A loop phenylalanine, next in sequence to a tryptophan and a proline, was the most distinctive residue of the site on the target, a probable chorismate pyruvate-lyase from Burkholderiaceae. The binder was a helical minibinder of 65 residues. Nothing was measured: all structures and outcomes were computed predictions.

Target sequence: MSRALHSPWQWHVPRIDLSHTHWLTDSGSLTQKLKNHCQHFSVQRINQLSSPLSLSETIPMQLPRGRSVLQRQVLLICNGVPAVFAHTVTPIERVGRDWPFFNQLGNRALGVALFSNPLIRRDSFEYTRLCSQDDLYQMAQRALNGHGFDIALPSHLWARRCVFTHTRHANSRMMVTEVMLPSVYALQPTP

Starting binder sequence: DQEIREKFEKLLKLMMSRPFDPLKATPDESLEHAKTVAKENGLPVDSDFAFAVAMDMVREAKEAQ

In the starting model, binder helix 3 laid Phe51, Met55 and Val58 across the target loop containing that phenylalanine, Phe101, and brought charged side chains up to target His166, Arg168 and His169. Binder helix 2 also touched Phe101, while helix 1 met target residues Phe115 to Pro118. Each variant was made by editing the running best binder.

## Variant 1: Asp28→Glu

Versus the starting design, Asp28→Glu was predicted to bind better. Neither side chain at this helix 2 position kept a steady contact with the target. Elsewhere, salt bridges appeared from binder Glu9 to target Arg168 and from binder Glu63 to target Arg94, but no direct contact explained the gain. The edit was carried forward.

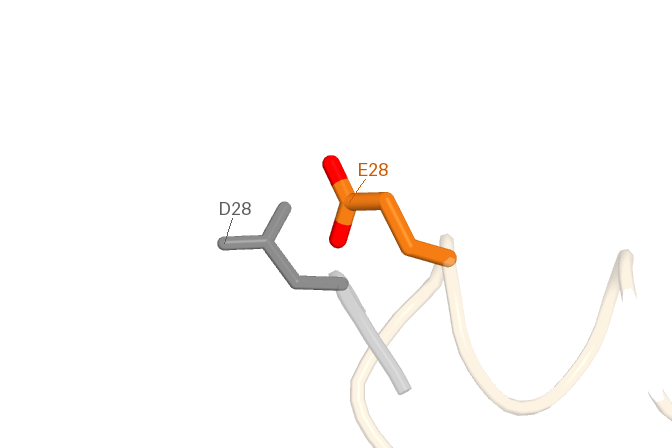
Asp28→Glu, with the old side chain gray and the new one orange; target residues, blue in the close-ups, were too distant to be drawn here. Each close-up shows one of several predicted models, with close polar atoms joined by dashes; only those that persist from model to model count as bonds in the text.

## Variant 2: Phe8→Met

The predicted effect of Phe8→Met on binding was strongly negative. From helix 1, the ring had rested on target Asn117, Pro118 and Leu119; with methionine, the binder could not be placed reliably. A flexible chain was probably a poor substitute for a flat ring against proline. Phe8 stayed.

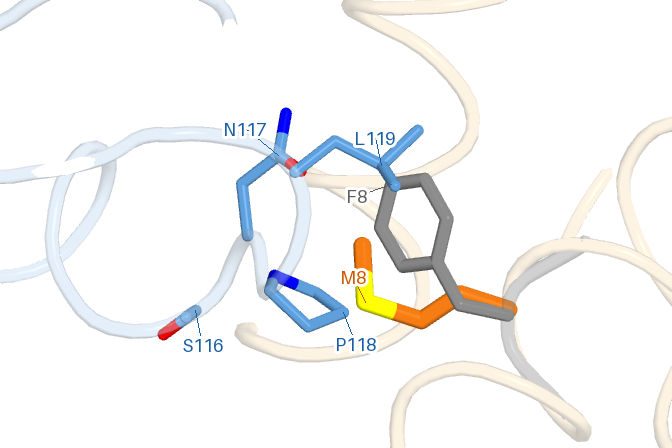
Phe8→Met, laid onto the earlier pose, with target Ser116, Asn117, Pro118 and Leu119.

## Variant 3: Arg59→Ile

Arg59→Ile was annotated as probably a worse binder in the model. The helix 3 arginine had lain against target Asp98, Pro100, His166 and His169 and hydrogen-bonded to His166. Isoleucine kept only the packing against Pro100 and His166, suggesting that reach and a polar tip mattered. The edit was dropped.

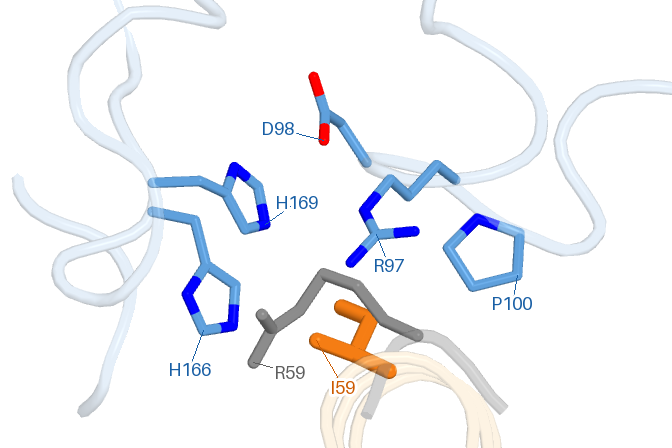
Arg59→Ile with target Asp98, Pro100, His166 and His169.

## Variant 4: Phe8→Tyr

Versus the running best, Phe8→Tyr was predicted to bind far worse. No dependable pose emerged, although the ring that had met target Asn117, Pro118 and Leu119 was preserved. The added hydroxyl may have lacked room or a partner. Together with the methionine result, this suggested a need for an unadorned aromatic ring, and Phe8 remained.

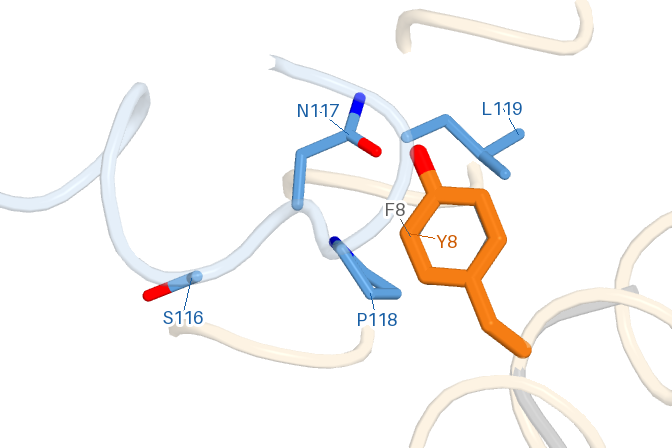
Phe8→Tyr, laid onto the earlier pose, with target Ser116 to Leu119.

## Variant 5: Glu9→Asp and Asp56→Glu

The computed effect of Glu9→Asp with Asp56→Glu on binding was positive. Shortening residue 9 in helix 1 removed its salt bridge to target Arg168, while the longer residue 56 in helix 3 kept its hydrogen bonds to target Asn117 and His166. Binder Ile4 and Arg5 came against target Ser116, and Arg5 bonded to the backbone of target Phe115. Helix 1 may have seated better, but neither edit could be credited alone. Both were carried forward.

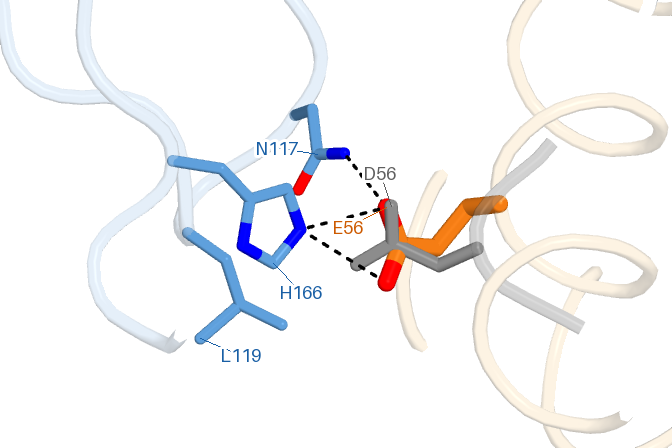
Asp56→Glu with target Asn117, Leu119 and His166.

## Variant 6: Leu31→Ala

The prediction marked Leu31→Ala as probably a much worse binder. The helix 2 leucine had only grazed target Arg108, and alanine made no lasting contact. However, binder Pro27 and Ser30 both left target Phe101, and binder Ser47 lost its hydrogen bond to Arg108. Leucine plausibly held these parts of the binder in position, and it was retained.

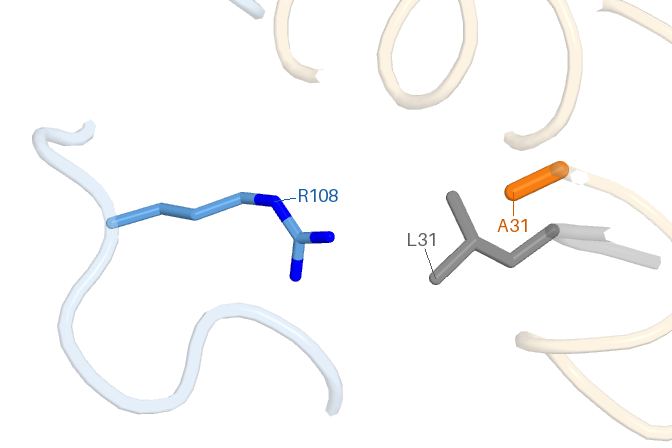
Leu31→Ala with target Arg108.

## Variant 7: Pro27→Met

Versus the running best, Pro27→Met was modelled as binding better. Both residues, in helix 2, lay against target Phe101 and Gln104, so no new partner accounted for the gain. The longer, pliable methionine may have fitted the aromatic ring more closely. Met27 joined the running best.

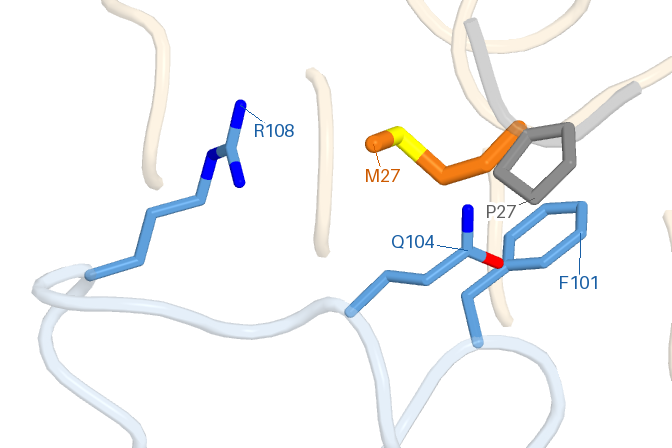
Pro27→Met with target Phe101, Gln104 and Arg108.

## Variant 8: Arg5→Val

The effect of Arg5→Val on predicted binding was negative. The helix 1 arginine had hydrogen-bonded to the backbone of target Phe115 and touched target Ser116 and Pro118; valine reached only Pro118. Binder Ile4 and Phe8 also left Ser116, suggesting that the helix had slipped without its polar anchor. Arg5 was kept.

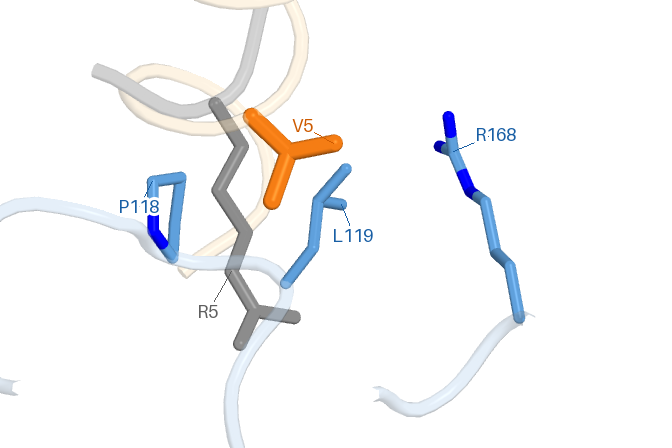
Arg5→Val, with the old binder laid onto the new pose, beside target Pro118, Leu119 and Arg168.

## Variant 9: Lys62→Ala

Lys62→Ala was annotated, from the prediction, as probably a far worse binder. Near the end of helix 3, lysine had donated a hydrogen bond to the backbone of target Gly96, whereas alanine held no contact. That bond probably helped tether the helix end. The edit was discarded.

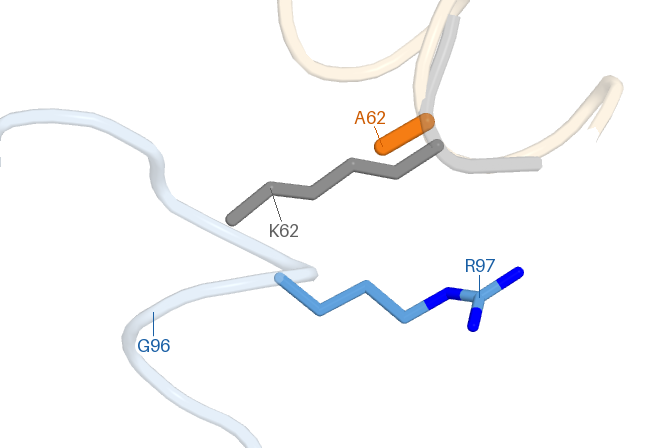
Lys62→Ala with target Gly96 and Arg97.

## Variant 10: Phe51→His and Glu56→Arg

Versus the running best, Phe51→His with Glu56→Arg was expected to bind far worse. The model found no trustworthy placement for the binder. In helix 3, Phe51 had nestled among target Phe101, Gln104, Leu105 and Arg108, and Glu56 had bonded to target Asn117 and His166. A more polar ring on an oily patch, or a reversed charge at the hydrogen-bonding site, could each have been responsible. Neither edit was kept.

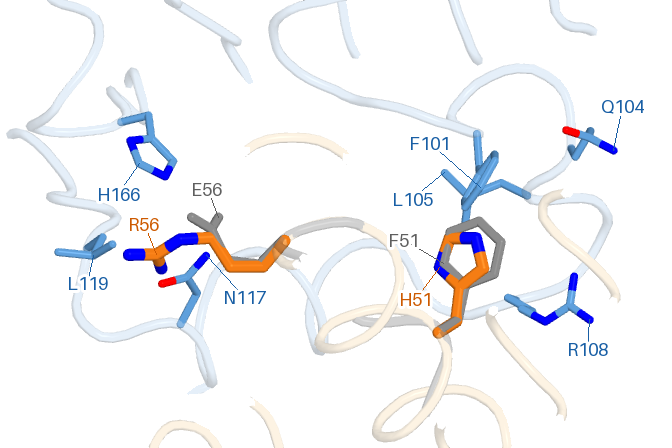
Phe51→His and Glu56→Arg, laid onto the earlier pose, with target Phe101, Leu105, Asn117 and His166.

## Variant 11: Ile4→Thr

The modelled effect of Ile4→Thr on binding was strongly negative. Threonine still touched target Ser116 from helix 1, but neighbouring binder Arg5 lost its hold on Ser116 and on the target Phe115 backbone. The smaller, more polar side chain may have unsettled the helix. Ile4 stayed.

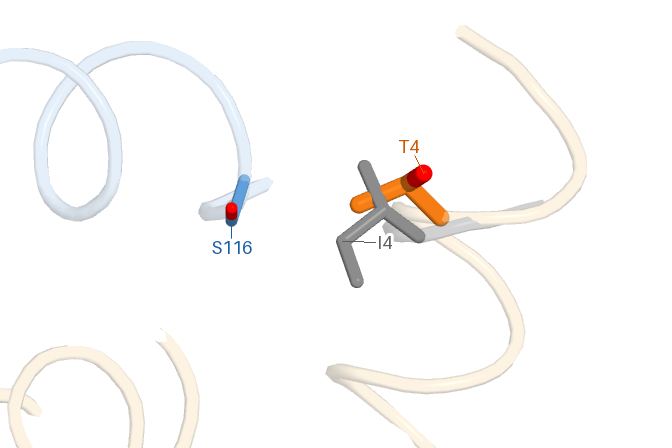
Ile4→Thr with target Ser116.

## Variant 12: Ser30→Gly

The model marked Ser30→Gly as probably a worse binder. Serine had touched target Phe101 from helix 2, and glycine, lacking a side chain, gave up that contact. Glycine also tends to loosen helices, which may have contributed. The running best was unchanged.

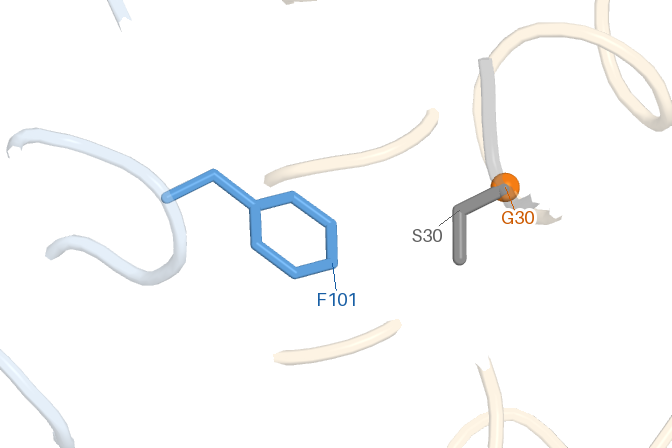
Ser30→Gly with target Phe101.

## Variant 13: Met27→Leu and Phe51→Trp

Versus the running best, Met27→Leu with Phe51→Trp was predicted to bind far worse. Leucine kept target Gln104 but lost target Phe101. Tryptophan kept target Phe101 and Leu105 but exchanged Gln104 and Arg108 for Ala113. Binder Ile4 and Arg5 also came off target Ser116. Shape thus seemed to matter as well as hydrophobicity, although the edits could not be judged separately. Both were dropped.

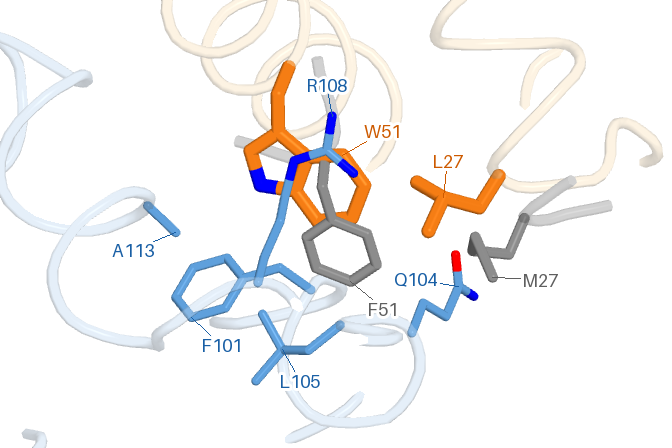
Phe51→Trp and Met27→Leu with target Phe101, Gln104, Leu105, Arg108 and Ala113.

## Variant 14: Glu63→Trp

The predicted effect of Glu63→Trp on binding was positive. At the end of helix 3, glutamate had only hydrogen-bonded to target His169. Tryptophan lay against target Arg94, Arg97, His169 and Ala170 and bonded to the Arg97 backbone. Its broad ring probably suited the flat arginine and histidine groups there. Binder Arg59 also gained hydrogen bonds to target Ser172 and the backbones of target Arg168 and Ala170. The edit was carried forward.

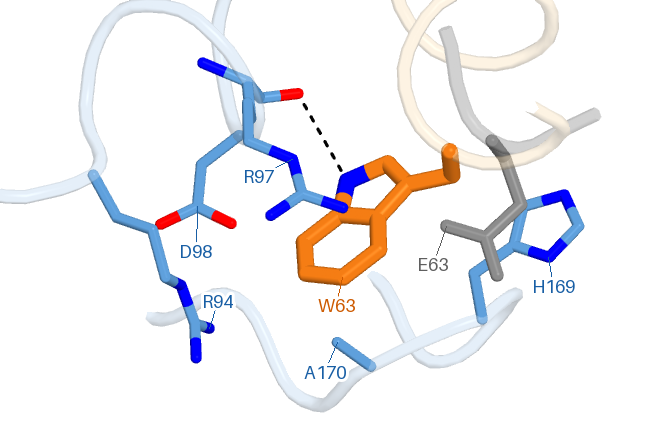
Glu63→Trp with target Arg94, Arg97, His169 and Ala170.

## Variant 15: Met27→Ala

Met27→Ala was annotated as probably a much worse binder in the prediction. Alanine still met target Gln104 but fell short of target Phe101, and binder Ile4 and Arg5 lost target Ser116. Proline and methionine had both reached Phe101, unlike alanine or the leucine in the paired edit, so that contact appeared to be this position's main job. Met27 remained.

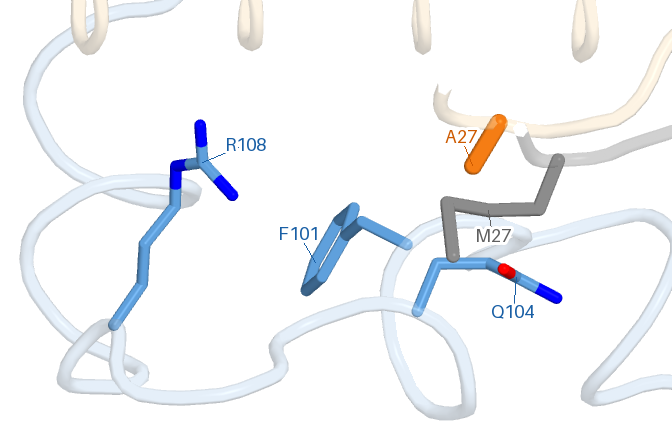
Met27→Ala with target Phe101, Gln104 and Arg108.

## Variant 16: Arg59→Phe

Versus the running best, Arg59→Phe was computed to bind worse. The ring preserved packing against target Asp98, Pro100 and His166 and added His169. It could not replace arginine's hydrogen bonds to target His166, Ser172 and the backbones of Asp98, Arg168 and Ala170, so bulk alone seemed insufficient. Arg59 was retained.

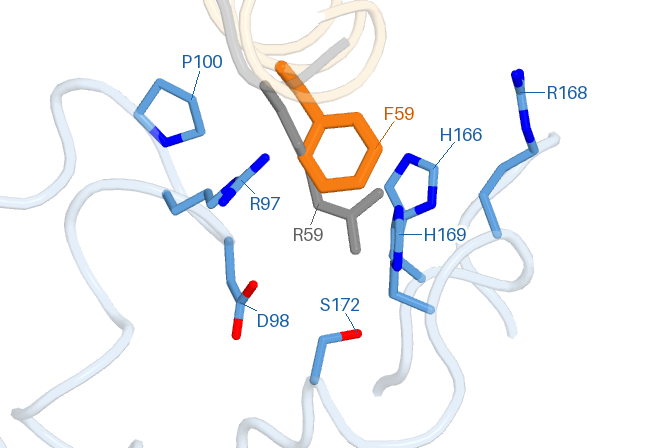
Arg59→Phe with target Asp98, Pro100, His166, His169 and Ser172.

## Variant 17: Arg59→Thr

The effect of Arg59→Thr on modelled binding was strongly negative. Threonine touched only target Pro100, and binder Met27 and Ser30 parted from target Phe101. Though polar, it was apparently too short to make arginine's hydrogen bonds or to pack as isoleucine and phenylalanine had. The edit was not kept.

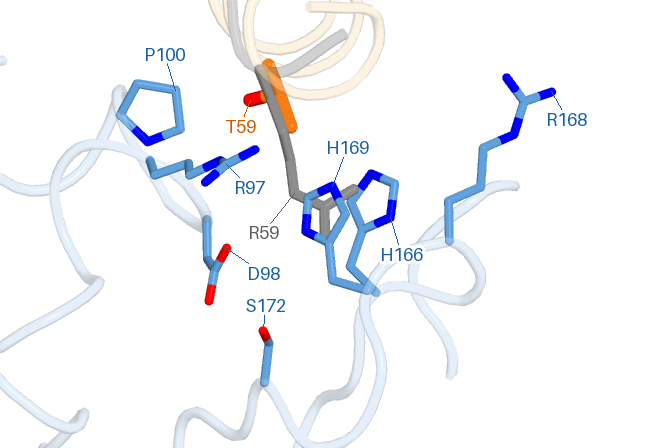
Arg59→Thr with target Asp98, Pro100, His166 and Ser172.

## The resulting design

Variant 14 was the best overall, carrying Glu9→Asp, Pro27→Met, Asp28→Glu, Asp56→Glu and Glu63→Trp. It was predicted to bind far better than the start, and its interface was modelled with confidence.

Final binder sequence: DQEIREKFDKLLKLMMSRPFDPLKATMEESLEHAKTVAKENGLPVDSDFAFAVAMEMVREAKWAQ

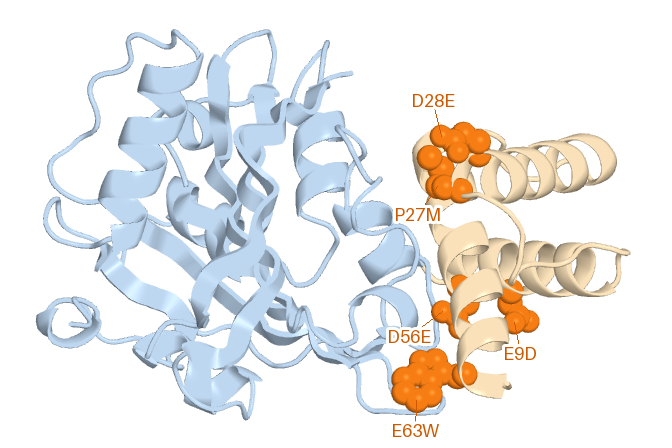
The whole final complex, with the target pale blue, the binder pale orange and side chains that differ from the start as orange spheres.

## What the predictions favored

Around target Phe101, the predictions favored closely fitted, mostly hydrophobic packing from the binder: methionine at 27, phenylalanine at 51 and serine rather than glycine at 30, apparently supported by leucine at 31. Along target Phe115 to Pro118, they favored binder isoleucine at 4, a backbone-bonding arginine at 5 and phenylalanine at 8. Toward the end of binder helix 3, they favored long hydrogen-bond donors, arginine at 59 and lysine at 62, and a broad tryptophan at 63. An acidic binder residue at 56 linked target Asn117 and His166 in both the starting and final designs.

The binder edits to avoid, by these predictions, were smaller side chains at 4, 5, 27, 30, 31 or 62, methionine or tyrosine at 8, and short or nonpolar residues at 59. Replacing Phe51 or reversing the charge at 56 also looked risky, although those edits were only tried in pairs.